# Side-chain swaps in a minibinder against a Bdellovibrio DUF3857 protein

Target, a DUF3857 domain-containing protein from an unclassified Bdellovibrio: MKSLFAALLVSLAFLGSAHASEWTHVLTTTLMTTSPDYKDILIHERGTYSEIRLQVMGHARIDRFDTISHVLWGKQVFGLDGEYQPEDVRTATLDKATKIRWVRIYASSLPEGMPIPVRIWMR

Starting binder, 70 residues: DFDLDDLGLDDEEDFSGAVNAFNRIREEDDPERIRAILSQLSPKAREAVEAFLASPEGQEMLREFRAQRQ

Predicted structure:
Amino acid sequence: MKSLFAALLVSLAFLGSAHASEWTHVLTTTLMTTSPDYKDILIHERGTYSEIRLQVMGHARIDRFDTISHVLWGKQVFGLDGEYQPEDVRTATLDKATKIRWVRIYASSLPEGMPIPVRIWMR
Amino acid sequence: DFDLDDLGLDDEEDFSGAVNAFNRIREEDDPERIRAILSQLSPKAREAVEAFLASPEGQEMLREFRAQRQ
Repeated sequence: MKSLFAALLVSLAFLGSAHASEWTHVLTTTLMTTSPDYKDILIHERGTYSEIRLQVMGHARIDRFDTISHVLWGKQVFGLDGEYQPEDVRTATLDKATKIRWVRIYASSLPEGMPIPVRIWMR
Repeated sequence: DFDLDDLGLDDEEDFSGAVNAFNRIREEDDPERIRAILSQLSPKAREAVEAFLASPEGQEMLREFRAQRQ
């Protein structure tokens, strides 16, 4: 069954490559107390992604995380909101692979006058 | 399909303005108020909102949102 075995190996390699793709570090930015209570960030790394990883390098509450693809409307990502301690990491899975051009991060409980770095990976 | 990349929205203030304006416009029925919202935008942000509103994607989203409001 050489053809079946070869097809299986090709399928496994393809699936491994697609599902085991390395995280792409798409963004490092800072959050600060601002008006308004959100920050919009352009994602320069072009791609279609199904997972988002957020690391917050200080004390903050992430109230909402939206992705914006090809429409002027943000789609909320669930699983990234909540209270963060320094260097906390959370990962969210999107309901489908999505072209992401911008993210909008709503944050509160930020220390006055202190920029809080955040890092974002996608795959 | 509508594509934000074709509109050249690379500036955060223009992008934020466009998104916020669309969010306000979809809740407005009064053409005068809609025009006022658009007049407050930068030229590039206004162009983006007008292009999105005219697009099939924009019209579908407006229809869906307004139907839920009714």

The target site comprised strand residues Y38, K39, D40, L42, I68, S69, L72, W73, G74, R101, W102 and R104, and loop residues R46, H70 and V71. All structures and binding effects were computed rather than measured. Each candidate was built from, and compared with, the best design so far, called the working design.

## The binder's N-terminal loop and first helix

From what the model said, D11M likely had no effect on binding. Aspartate and methionine alike only grazed target W102 from this loop position.

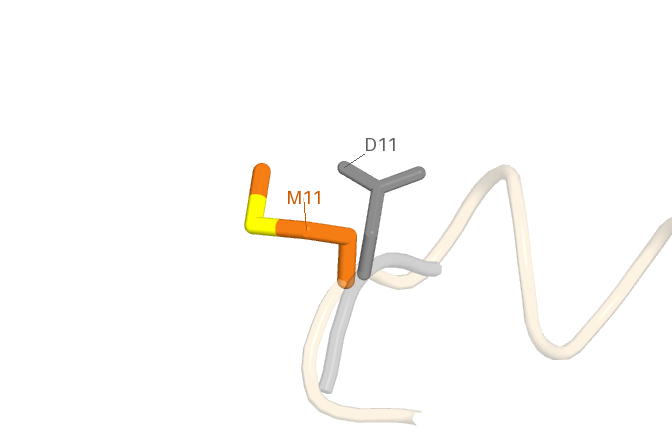
D11M, with no target residue near enough to draw; close-ups show old side chains in gray, new ones in orange and target residues in blue. Dashes in these pictures mark polar contacts in a single prediction; only those that persist from model to model count as bonds in the text.

Predicted binding after V19Y was far stronger, and this candidate became the working design. In helix 1, valine had packed only against target R104. Tyrosine also reached target I68, L72, W73 and G74, and hydrogen-bonded to the G74 backbone, so the larger ring probably filled unused space. Elsewhere, binder L4 gained a backbone hydrogen bond with target H70, while binder N23 left target W73.

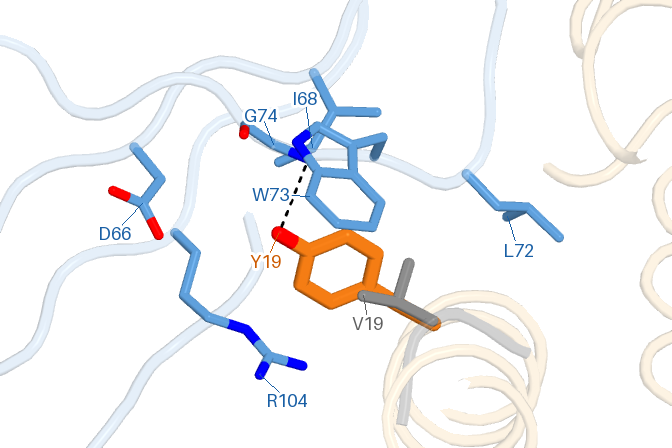
V19Y with target D66, I68, L72, W73, G74 and R104.

The D10S variant looked like neither a better nor a worse binder in the prediction. Both loop side chains merely brushed target L42 and W102.

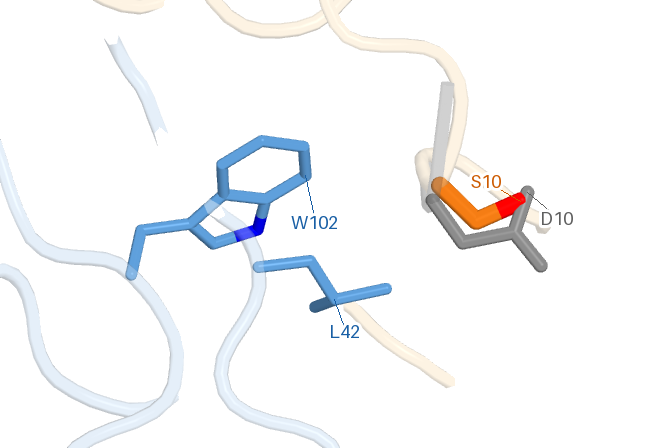
D10S with target L42 and W102.

Computed affinity following L4P turned out about the same. Leucine had packed against target H70, V71 and L72, and proline kept neither these contacts nor the backbone hydrogen bond. Binder D5 also loosened its hold, but binder D6 formed salt bridges with target R46 and R101, suggesting that the loop compensated by rearranging.

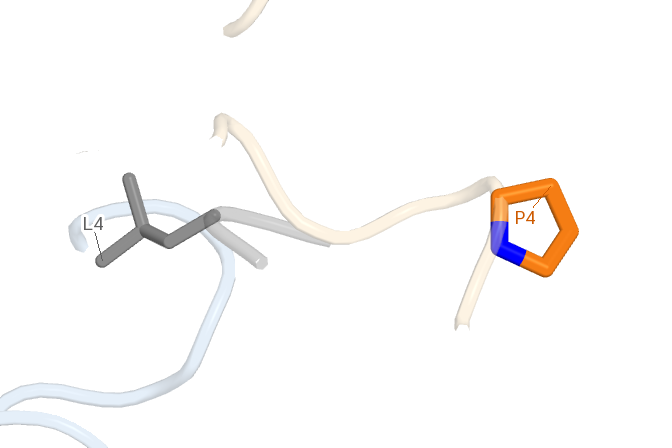
L4P, with the old binder laid onto the new pose and no target residue near enough to draw.

The model estimated that N20E greatly diminished binding. Asparagine in helix 1 had hydrogen-bonded to target Y38 and R104. Glutamate kept the Y38 bond and formed a salt bridge with R104, but binder Y19 lost its bond to target G74, and binder F22 left target L72. The salt bridge may not have repaid the cost of shedding water from a charged group.

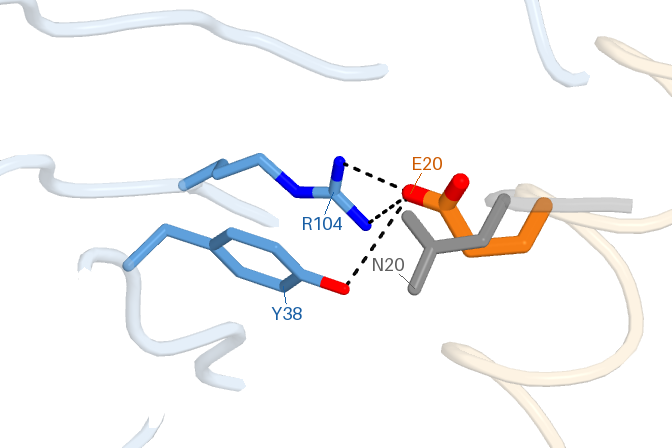
N20E with target Y38 and R104.

When A18P was modeled, the complex was severely destabilized. Alanine had lain at the edge of target L72, whereas the proline variant could not be placed reliably on the target. Proline lacks a backbone NH and may have distorted helix 1.

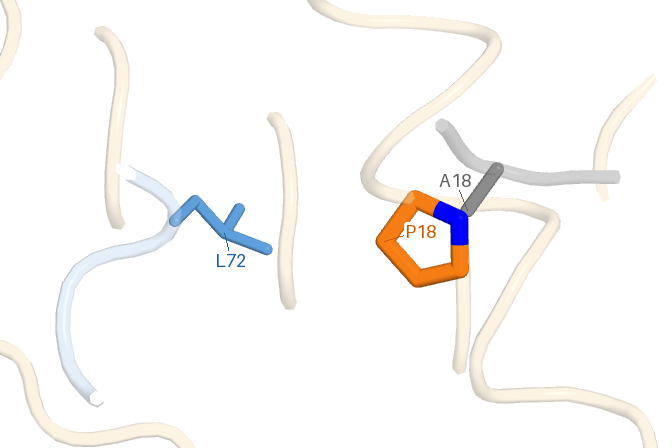
A18P with target L72.

## Binder helices 1 and 3 around target L72

According to the model, V49Y likely weakened binding substantially. Valine in helix 3 had just reached target L72, and tyrosine made no lasting target contact. Binder Y19 lost its contacts with target L72 and the G74 backbone, so the added bulk may have disturbed the neighboring helix.

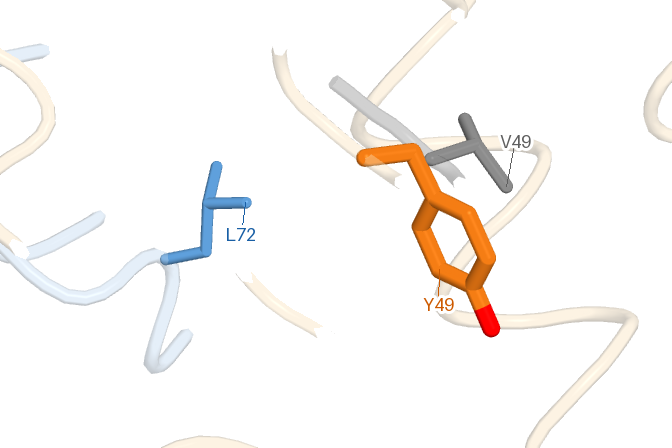
V49Y with target L72.

Predicted binding after Y19N was much weaker. Asparagine hydrogen-bonded to target R104 and the L72 backbone but gave up all of the ring's packing. Polar bonds apparently could not replace that broad contact.

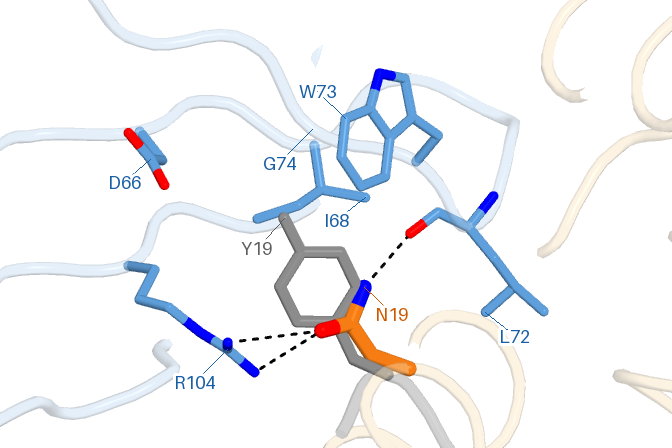
Y19N with target D66, I68, L72, W73, G74 and R104.

The Y19V/N20D/R24K variant was predicted to be a far worse binder. Valine again reached only target R104, while aspartate bonded to target Y38 and formed a salt bridge with R104. Binder position 24 had no stable target contact with either side chain. Losing the tyrosine plausibly contributed, although this candidate did not separate the swaps.

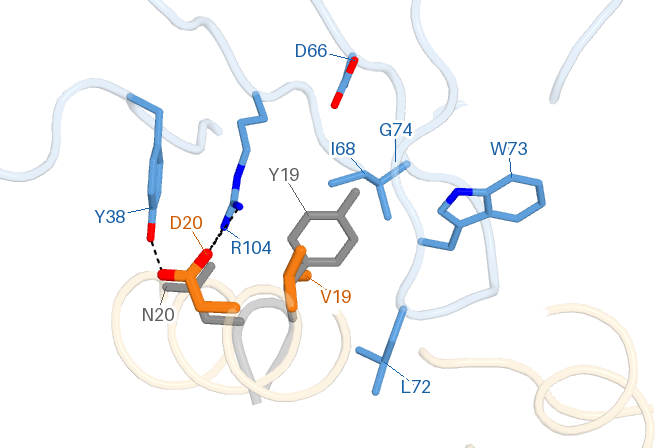
Y19V and N20D with target Y38, D66, I68, L72, W73, G74 and R104.

Computed affinity following A48V turned out higher, and the swap joined the working design. Alanine in helix 3 had scarcely reached target L72, whereas valine packed against it. The modest nonpolar addition probably closed a gap.

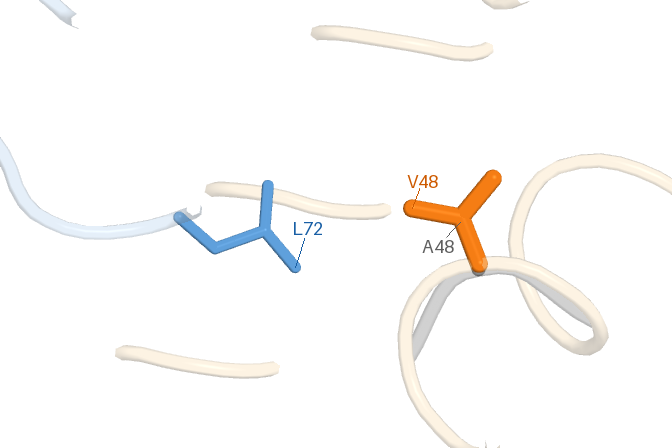
A48V with target L72.

The model estimated that F15Y sharply reduced binding. Phenylalanine in helix 1 had rested against target D40, I68 and W102. Tyrosine kept W102 but traded the other two for target L42, and binder Y19 lost its contacts with target W73 and the G74 backbone. The added hydroxyl may have pushed the ring out of a snug position.

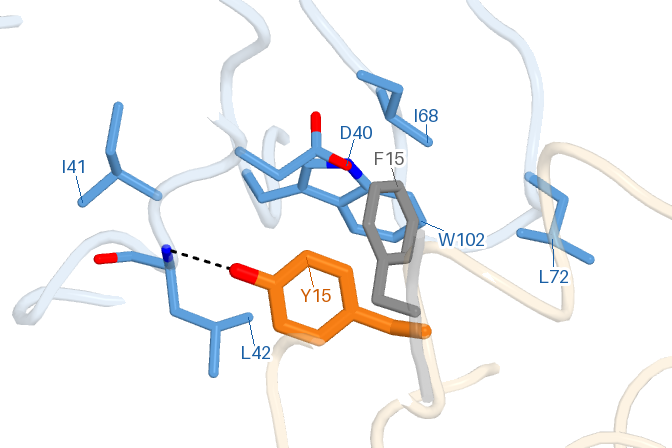
F15Y with target D40, I41, L42, I68, L72 and W102.

## Binder helix 4 and target V71 and W73

When L9M/F22W/M61Q was modeled, the complex was stabilized, and all three swaps were carried forward. M9 remained peripheral, near target L42 and W102. W22 kept target L72 but lost W73, and Q61 in helix 4 kept target W73 but lost V71. Binder D3 and E64 gained packing against target H70 and W73, respectively, while binder Y19 lost its W73 contact and G74 hydrogen bond. These mixed changes did not explain the gain, and no single swap could be credited.

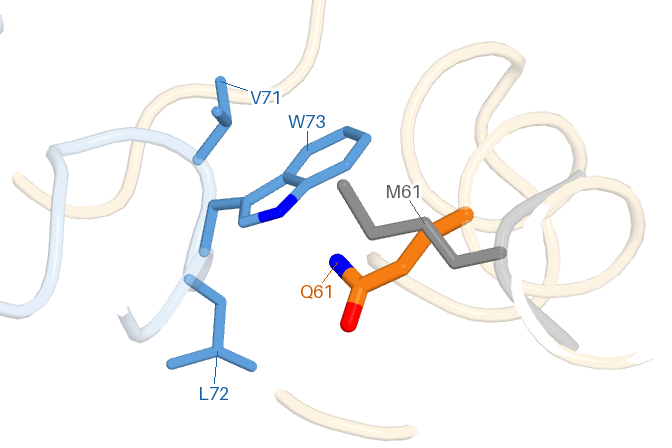
M61Q with target V71, L72 and W73.

From what the model said, E57D likely left binding unchanged. Both acidic side chains packed against target V71 from helix 4, so the shorter reach seemed sufficient.

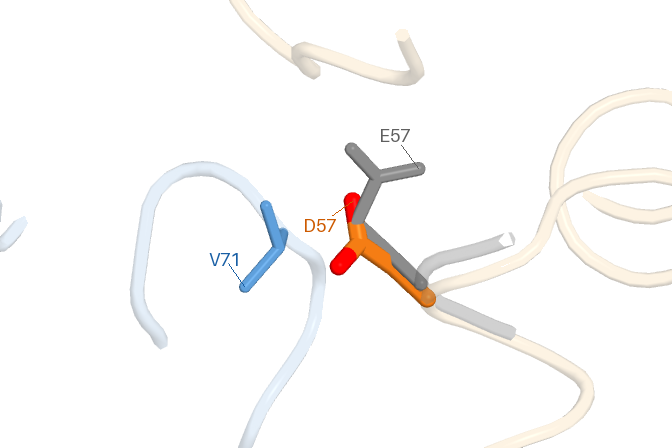
E57D with target V71.

## The target strands around Y38, D40 and W102

Predicted binding after E12Y/S16N/Q61A was far weaker. Y12 kept the packing against target D40 and added W102. N16 kept the hydrogen bond to target D40 and added one to Y38, and A61 still touched target W73. The contacts offered no explanation for the loss, which could not be assigned to one swap.

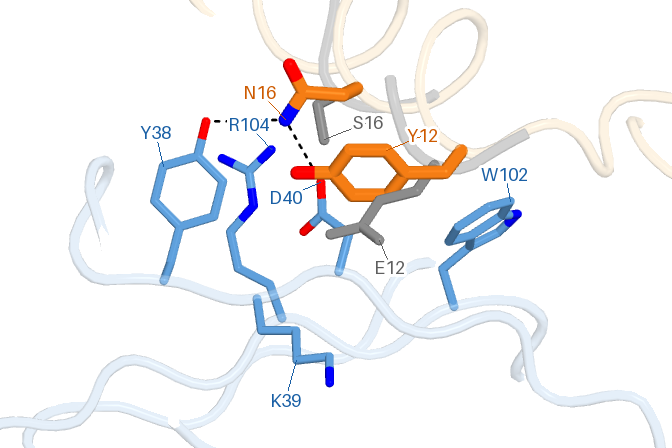
S16N and E12Y with target Y38, K39, D40, W102 and R104.

The N20D variant looked like a much worse binder in the model. Aspartate formed a salt bridge with target R104 but lost the hydrogen bond to target Y38. Since glutamate had kept that bond and also fared poorly, negative charge seemed the likelier shared problem.

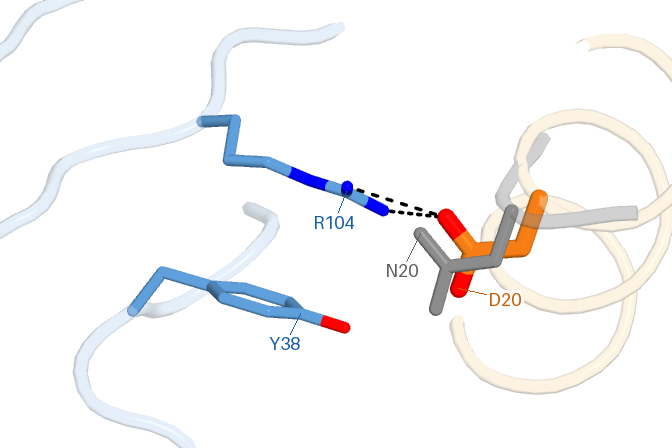
N20D with target Y38 and R104.

Computed affinity following D6E/N20S/E47A turned out lower. Binder positions 6 and 47 had no persistent target contact before or after. Serine kept the bond to target R104 but not Y38, and binder D3 left target H70. Serine's shorter reach was a possible cause, though it was not tested alone.

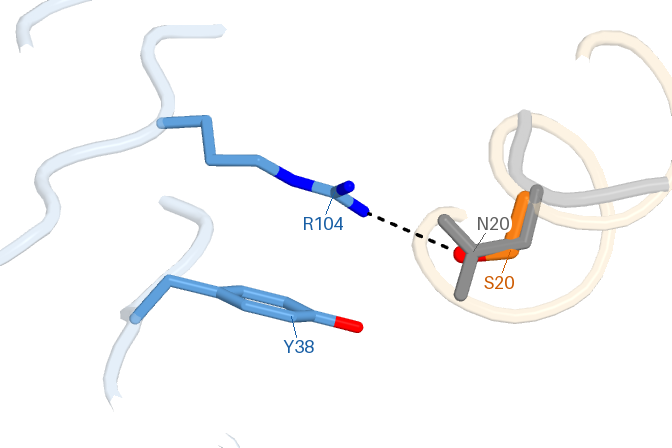
N20S with target Y38 and R104.

The model estimated that D10E did not change binding. The longer side chain packed against target L42, which aspartate had only brushed, but this contact at the rim apparently mattered little.

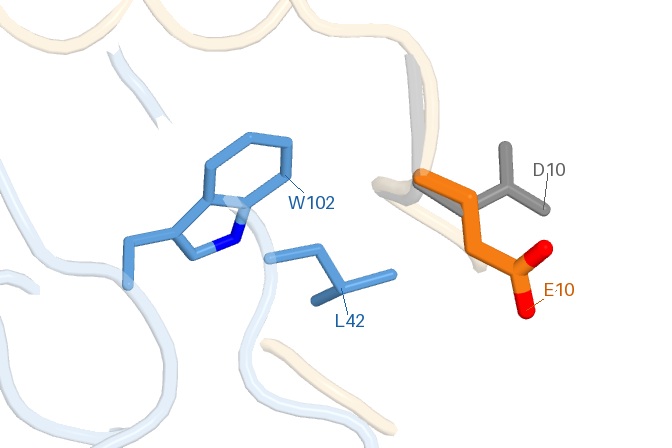
D10E with target L42 and W102.

When F15L was modeled, the complex was strongly destabilized. Like tyrosine, leucine touched target L42 and W102 but lost D40 and I68. Binder E12 shifted from target D40 to L42, binder S16 gained a bond to target R104, and binder E64 left target W73. Phenylalanine's particular shape probably helped keep helix 1 seated.

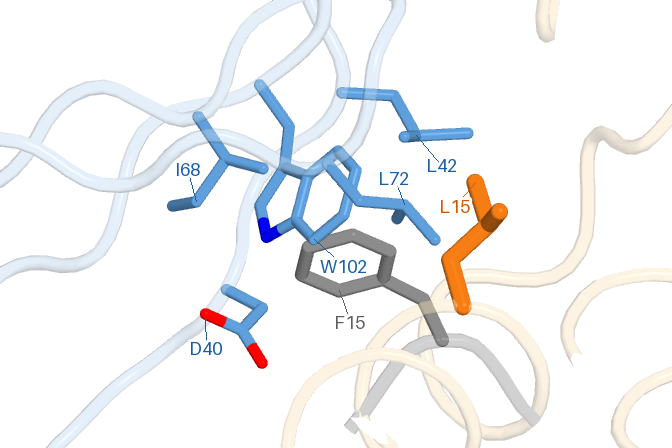
F15L with target D40, L42, I68, L72 and W102.

## The complete interface

The best design carried L9M/V19Y/F22W/A48V/M61Q and was predicted, with a confidently modeled interface, to bind far better than the starting binder.

Final sequence: DFDLDDLGMDDEEDFSGAYNAWNRIREEDDPERIRAILSQLSPKAREVVEAFLASPEGQEQLREFRAQRQ

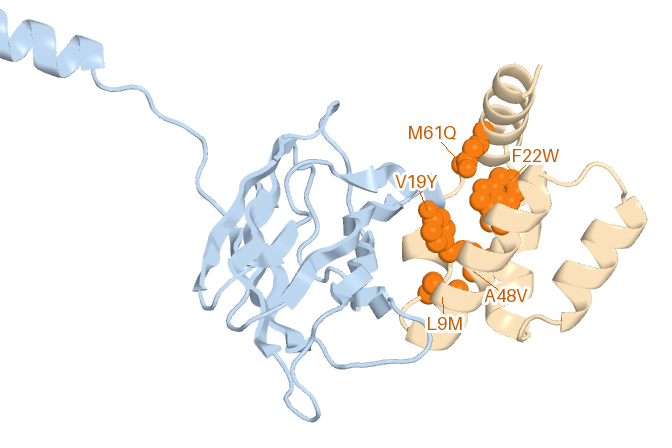
The final complex, with the target in pale blue, the binder in pale orange and side chains that differ from the start as orange spheres.

The predictions favored a binder anchored by three positions in helix 1: phenylalanine at 15 against target D40, I68 and W102; tyrosine at 19 across target I68, L72, G74 and R104; and neutral asparagine at 20 bridging target Y38 and R104. The tyrosine's packing seemed more important than its hydrogen bond, which the final design lacked.

Around target L72, the predictions favored valine at binder position 48, although its contact was not among the firm ones in the final model. Binder W22 and F52 covered L72, and binder Q61 and E64 lay against target W73. Binder S16 bonded to target D40, and binder D5 paired with target R46 and R101. Binder positions 4, 10, 11 and 57 tolerated the swaps tried.

The predictions argued against leucine or tyrosine at binder position 15, proline at 18, small residues at 19, acids at 20 and a bulky ring at 49. An added salt bridge or hydrogen bond was not in itself a sign of stronger predicted binding.